# Substitutions in a minibinder against a GAF domain-containing protein

The target was a GAF domain-containing protein from Micrococcaceae.

Target sequence: MGKAALTPVNQKRTRQHAVAALGASGKFLLTPEQAEAERLKSLRETNLLDSGPEEPFDRIVGATRKFFNVGAASLSLIDGDVQHFKSVVGPLRDETPRQIALCTATVERNTMLIINDTLTDDRFASNPLVVGDPHIRFYAGFPLHGPRGWNIGTLCIIDQKPRSFPPSEQQVLRILAAIAQSYIDIRT

Starting minibinder sequence: MSRNQRIIDEIAREAKNDIEVAIFLFDITLDLIKDPEERKQAKEDILEAYGSSPFGPKIKKFLEKIR

Predicted complex (target, then binder):
Amino acid sequence: MGKAALTPVNQKRTRQHAVAALGASGKFLLTPEQAEAERLKSLRETNLLDSGPEEPFDRIVGATRKFFNVGAASLSLIDGDVQHFKSVVGPLRDETPRQIALCTATVERNTMLIINDTLTDDRFASNPLVVGDPHIRFYAGFPLHGPRGWNIGTLCIIDQKPRSFPPSEQQVLRILAAIAQSYIDIRT
Amino acid sequence: MSRNQRIIDEIAREAKNDIEVAIFLFDITLDLIKDPEERKQAKEDILEAYGSSPFGPKIKKFLEKIR
């Protein structure tokens, strides 16, 4: 009988799901449903879903893919039920159910998510995008936020082969995300 | 400190010893600045960040090649 009933850490992880969606301003004064509603409001206030292609994001995403020499790069937006690509280069589908999109995990965090090999990660080894098309094996994503600090999407890179991602490369992705974030801030 | 200055300073700090990476990131940063005065200030900020660096001449040459 023991113990290990839900420890504070386990309960925090369950509720942390909603906190990770709050981004830099993450305050626990809201229910998960209220936090998600605020996150979606932040996303809509950017008008990123409705503005069509924007050259600055296409330039950042293209440069990101080329710099890391990976199969795909994207600036993704996590809507209520669907991942949309604000910009994408590489063999990725236009829309992905939020529940299976890897970037969904990234918007629940305030830090970069790195998966060197999806097949060795219990969170993703059975994911439809891993075991099926496009057979994602490597992922690195950094959260982007809208007004009031709510995480709305990611800048990410993806490959169909496992890949190491050392600190020097992590720094470059972080800076590229900061550049994208600056443009989001300016146009919002 | 301006948004552009914060990004430029971060690039200079994090990629100081890898000039090709720094130039890559500066190129993207500058490419996204549309206002001519803001762009001019950003170029000056980049030059200042490398003022006493052995990479100063290469940075200056890079900046001369872009508008």

All structures and changes in binding described here were predicted by computation, and none was measured.

## D31→N

Replacing D31 with asparagine in the binder's second helix made no appreciable difference to the calculation. The aspartate had formed a salt bridge with target R59, whereas the neutral amide only rested against it. The charge pair therefore seemed dispensable, and the starting design remained the parent.

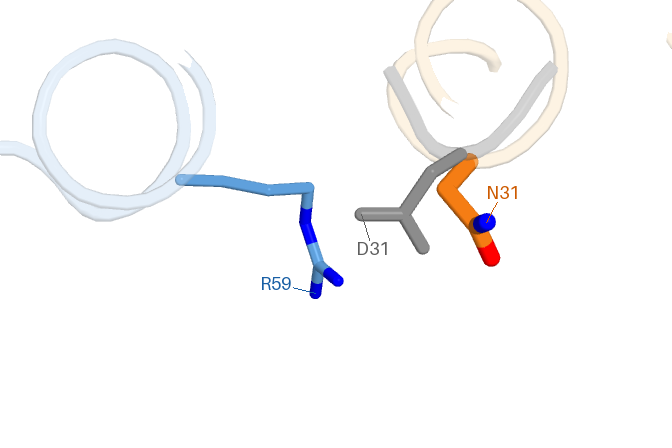
Binder substitution D31→N beside target R59, with the old side chain in gray, the new one in orange and the target in blue. Only one of the repeated predictions is pictured each time, with dashes for its possible hydrogen bonds; the text counts only contacts that most of the models share.

## E10→Q

The substitution E10→Q, in the binder's first helix, was favored by the calculation. Both side chains lay against target I175, so the contacts alone did not explain the gain. Glutamine keeps the reach of glutamate without its charge, which may have suited this hydrophobic neighbor. The mutant became the parent.

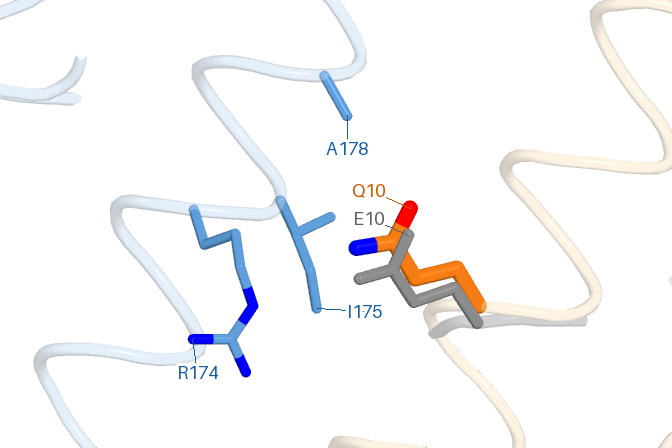
Binder substitution E10→Q with target R174, I175 and A178.

## L25→F

The calculation strongly disfavored L25→F in the binder's second helix. Leucine had nestled against target I175 and L176, but the mutant could not be placed reliably on the target. The larger, rigid ring may not have fitted, although there were no dependable new contacts to confirm this.

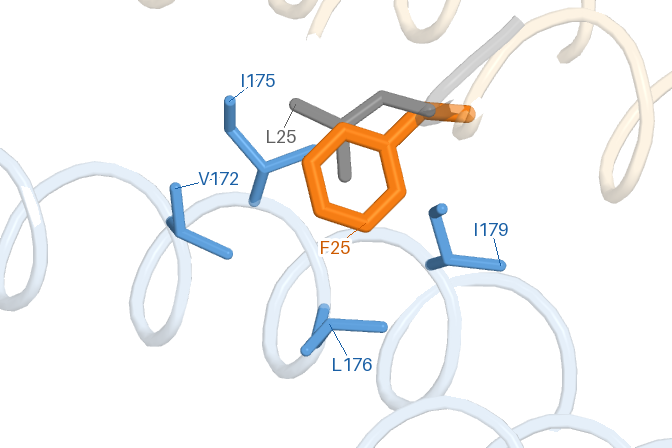
Binder substitution L25→F among target V172, I175, L176 and I179.

## R3→K

Early in the binder's first helix, R3→K was strongly disfavored. Arginine had touched target S182 and I186, while lysine reached only I186. Binder L32 also lost its packing and backbone hydrogen bond with target Y183. Since the charge was conserved, this wider disturbance was a plausible cause.

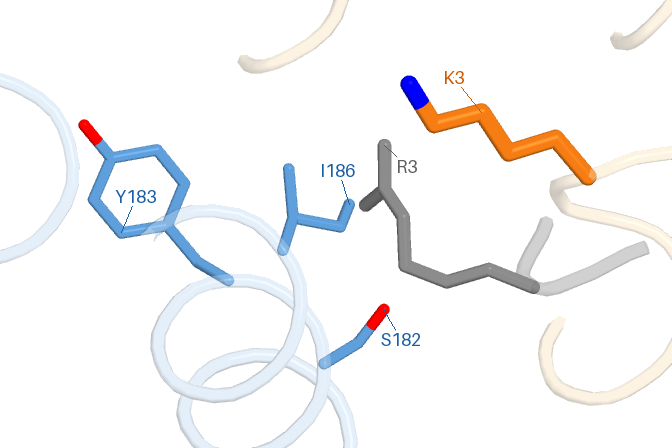
Binder substitution R3→K with target S182, Y183 and I186.

## K61→E

The charge reversal K61→E, in the binder's fourth helix, was neither favored nor disfavored. Neither residue made lasting contact with the target. Binder R3 lost its contact with target S182 at no evident cost, and the parent was retained.

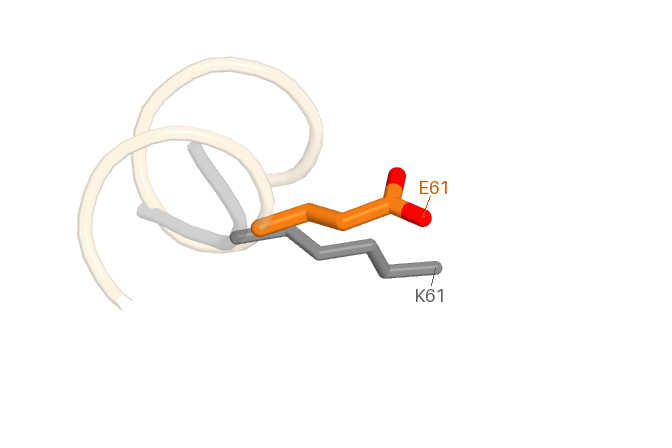
Binder substitution K61→E, with no target residue near enough to be drawn.

## F24→L

Leucine in place of F24, in the binder's second helix, was heavily disfavored. The phenyl ring had spanned target A63, F67 and L176, but leucine met only F67. Hydrophobic character was apparently insufficient without the breadth to cover this patch.

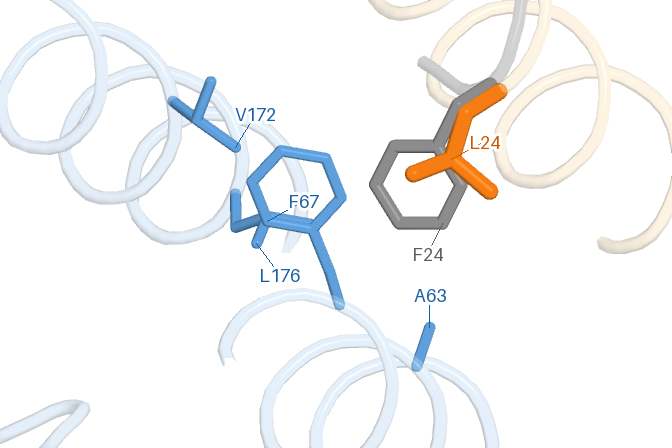
Binder substitution F24→L among target A63, F67, V172 and L176.

## I28→S

One turn farther along the same helix, I28→S was strongly disfavored by the calculation. Isoleucine had sat against target A63, which serine only grazed. A small polar side chain probably left this nonpolar part of the interface poorly filled.

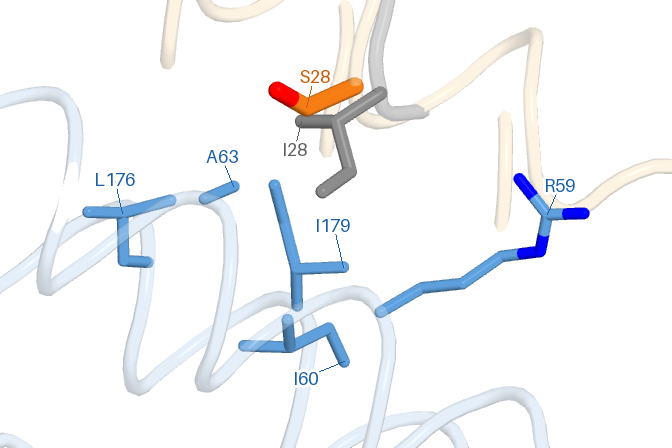
Binder substitution I28→S with target R59, I60, A63, L176 and I179.

## F24→N

The mutant carrying F24→N was disfavored by a wide margin. Asparagine stayed against target F67 but gave up A63 and L176. As with leucine, lost coverage was the likely cause, perhaps compounded by the cost of putting an amide among hydrophobic groups.

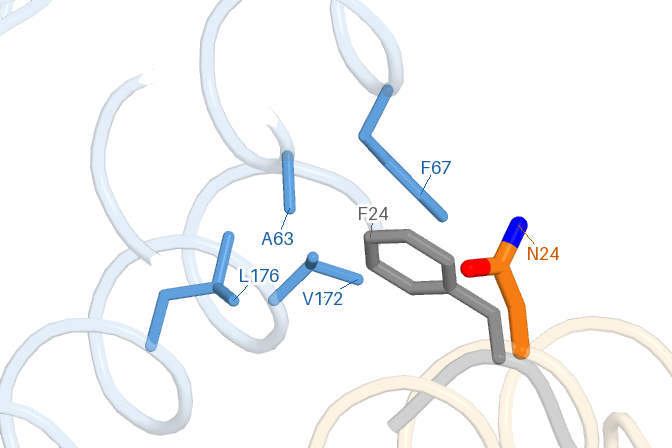
Binder substitution F24→N among target A63, F67, V172 and L176.

## Q10→V

The calculation strongly disfavored Q10→V in the binder's first helix. Valine scarcely reached target I175, on which glutamine had rested. Binder I11 also lost contact with target I175, and binder F24 with target L176. The short, branched side chain thus appeared to unsettle the packing of both helices against the target.

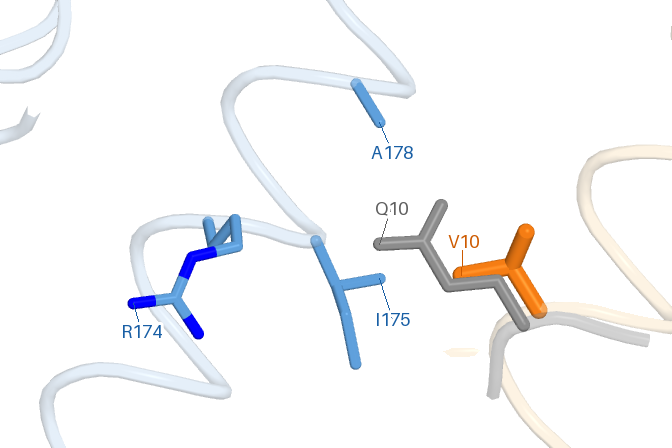
Binder substitution Q10→V with target R174, I175 and A178.

## Q10→H

Histidine in place of binder Q10 was disfavored, though less severely than valine. It exchanged steady packing against target I175 for glancing contacts with I175 and A178. The rigid ring presumably followed this surface less well than flexible glutamine, which was kept.

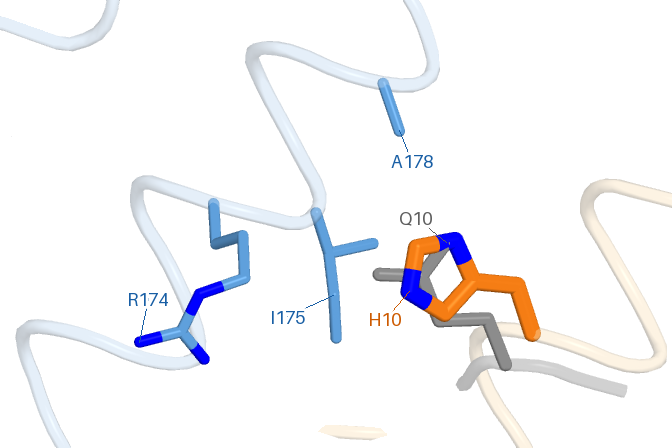
Binder substitution Q10→H with target R174, I175 and A178.

## D31→E

The calculation was indifferent to D31→E in the binder. Glutamate, longer by one methylene group, preserved both the packing and the salt bridge with target R59. Together with the asparagine mutant, this suggested tolerance of modest changes in length or charge. The parent kept D31.

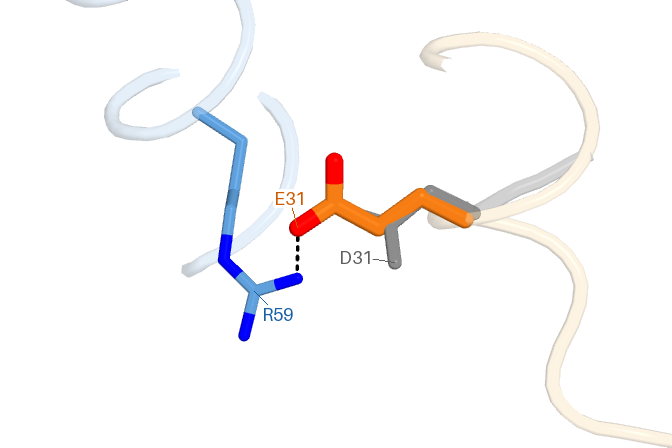
Binder substitution D31→E beside target R59.

## F24→M

Exchanging binder F24 for methionine was disfavored. Contact with target F67 survived, contacts with A63 and L176 did not, and binder D31 came close to the like charge of target E55. The penalty was smaller than for leucine or asparagine, a difference the contacts did not explain. None of these side chains reproduced the coverage of the ring.

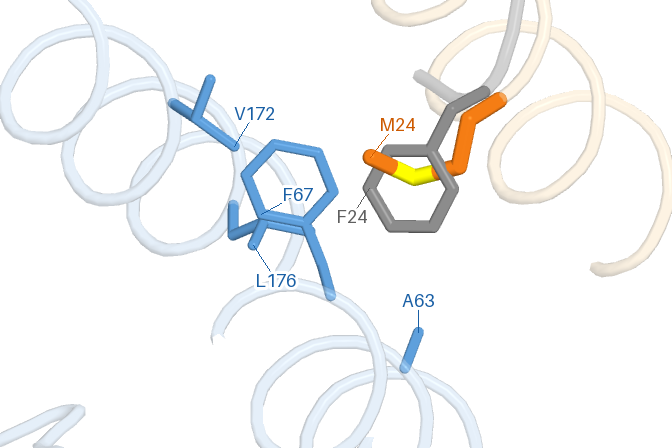
Binder substitution F24→M among target A63, F67, V172 and L176.

## V21→N

In the binder's second helix, V21→N was favored by the calculation. Valine had leaned on target F67, whereas asparagine lay against target V172. Binder F24 also gained contact with V172, and binder K34 was no longer close to the like charge of target R59. These indirect changes may have supplied the benefit. The mutant, carrying both Q10 and N21, became the parent.

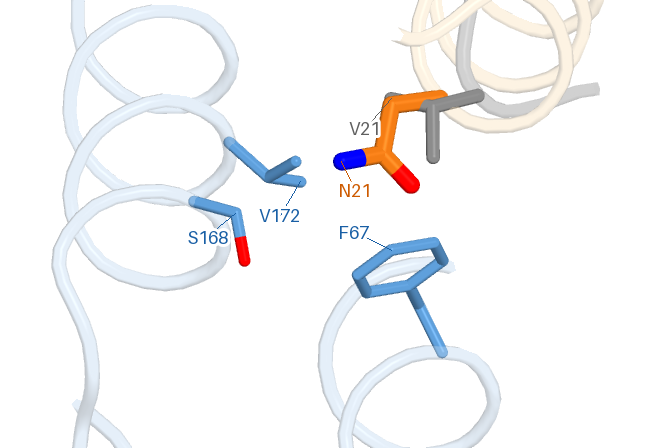
Binder substitution V21→N with target F67, S168 and V172.

## R3→Q

Glutamine in place of binder R3 left predicted binding about the same. In this parent, arginine touched target S182, Y183 and I186 and formed a hydrogen bond to Y183, while glutamine kept only S182. Unlike lysine in the earlier parent, however, it spared the contacts between binder L32 and target Y183, which might explain the different outcomes. R3 was retained.

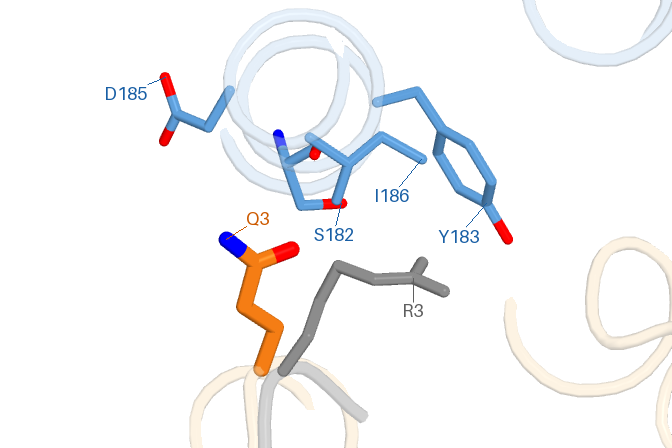
Binder substitution R3→Q with target S182, Y183, D185 and I186.

## I28→L

The binder substitution I28→L was neither favored nor disfavored, and was not adopted. Leucine held on to target A63 and traded contact with target R59 for I60. Set beside the serine mutant, this suggested that nonpolar bulk mattered more than the position of the branch.

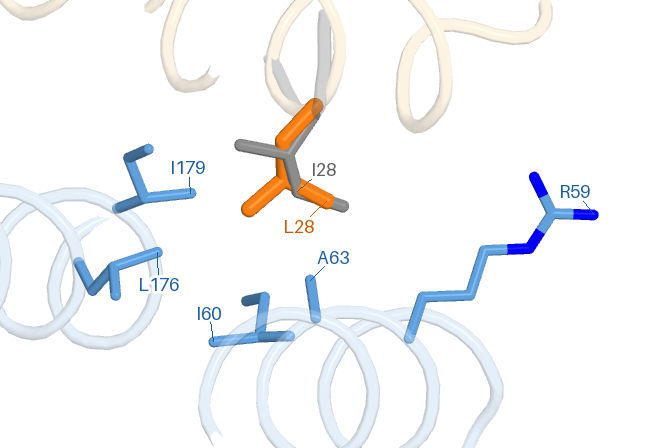
Binder substitution I28→L with target R59, I60, A63, L176 and I179.

## N21→M

The calculation disfavored N21→M in the binder. Methionine touched target V172, as asparagine had. Binder E14 gained contact with target I175, and binder I28 lost contact with target R59, a loss tolerated in the preceding mutant. The contacts thus gave no clear explanation, although the compact polar asparagine had now been preferred to both valine and methionine.

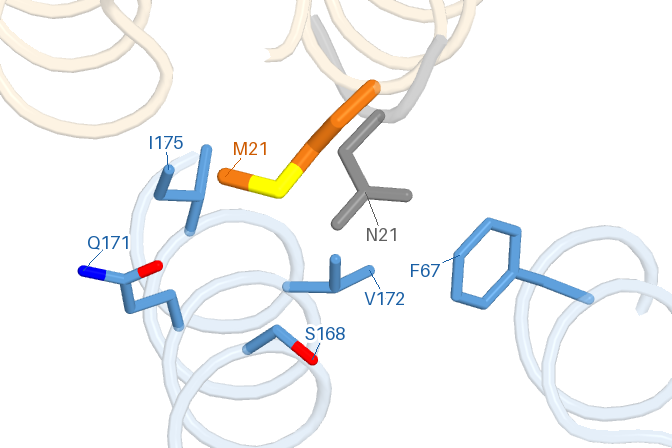
Binder substitution N21→M with target F67, S168, Q171, V172 and I175.

## A15→Q

In the binder's first helix, A15→Q was essentially neutral in the calculation. Alanine had made no persistent contact, whereas glutamine formed a hydrogen bond to target Q171. Binder E14 also gained contact with target I175, and binder N21 with target F67. The cost of ordering and desolvating a polar side chain may have offset these additions, and the parent was kept.

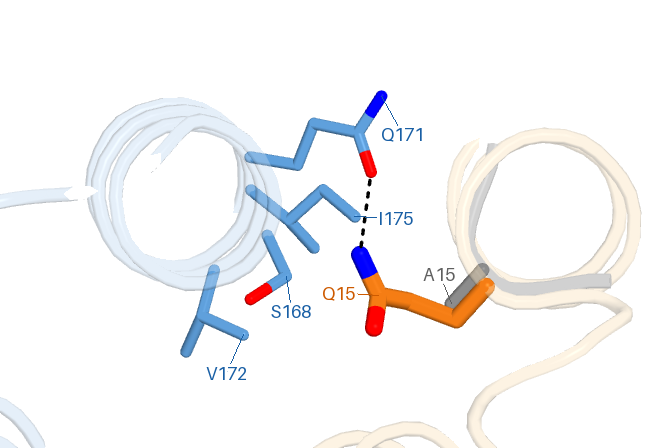
Binder substitution A15→Q with target S168, Q171, V172 and I175.

## G56→L

The calculation showed no preference between G56 and leucine in the binder's fourth helix. Neither residue engaged the target steadily, consistent with a position outside the interface. The substitution was not carried forward.

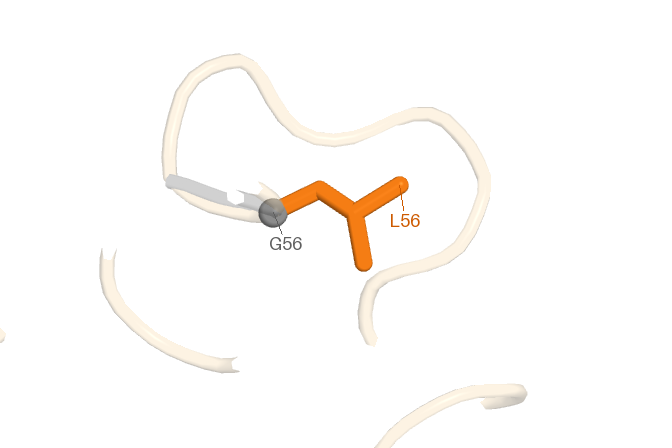
Binder substitution G56→L, with no target residue near enough to be drawn.

## The design carrying E10→Q and V21→N

The best design overall combined E10→Q with V21→N. It was strongly favored over the starting sequence, and its interface was predicted with confidence.

Final sequence: MSRNQRIIDQIAREAKNDIENAIFLFDITLDLIKDPEERKQAKEDILEAYGSSPFGPKIKKFLEKIR

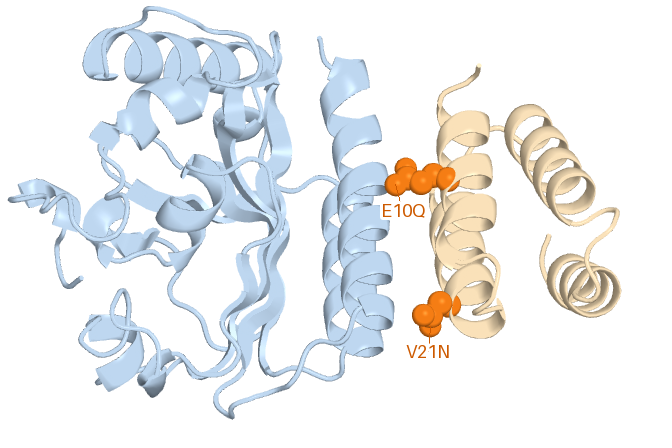
The whole final complex, with the target in pale blue, the binder in pale orange and the substituted side chains Q10 and N21 as orange spheres.

## What the predictions favored against this target

The predictions favored a well-fitted hydrophobic face on the binder's second helix. Binder F24 covered target A63, F67, V172 and L176, and every nonaromatic replacement tried was disfavored. Binder L25, against target V172, I175 and L176, was much preferred to a bulkier ring. Binder position 28, over target A63, accepted isoleucine or leucine but not serine. Binder L32 met target P56, R59, I60 and Y183, while I7 and I11 of the binder's first helix covered target I175, A178 and I179 between them; these positions were never varied.

Around this core, neutral amides were preferred: glutamine at binder position 10, beside target I175, and asparagine at position 21, beside target V172. The calculation argued against glutamate, histidine and valine at the former, and against valine and methionine at the latter. Binder position 3 accepted arginine or glutamine but not lysine, and position 31 accepted aspartate, glutamate or asparagine. Neither an added hydrogen bond from binder position 15 nor the substitutions in the fourth helix brought a predicted advantage.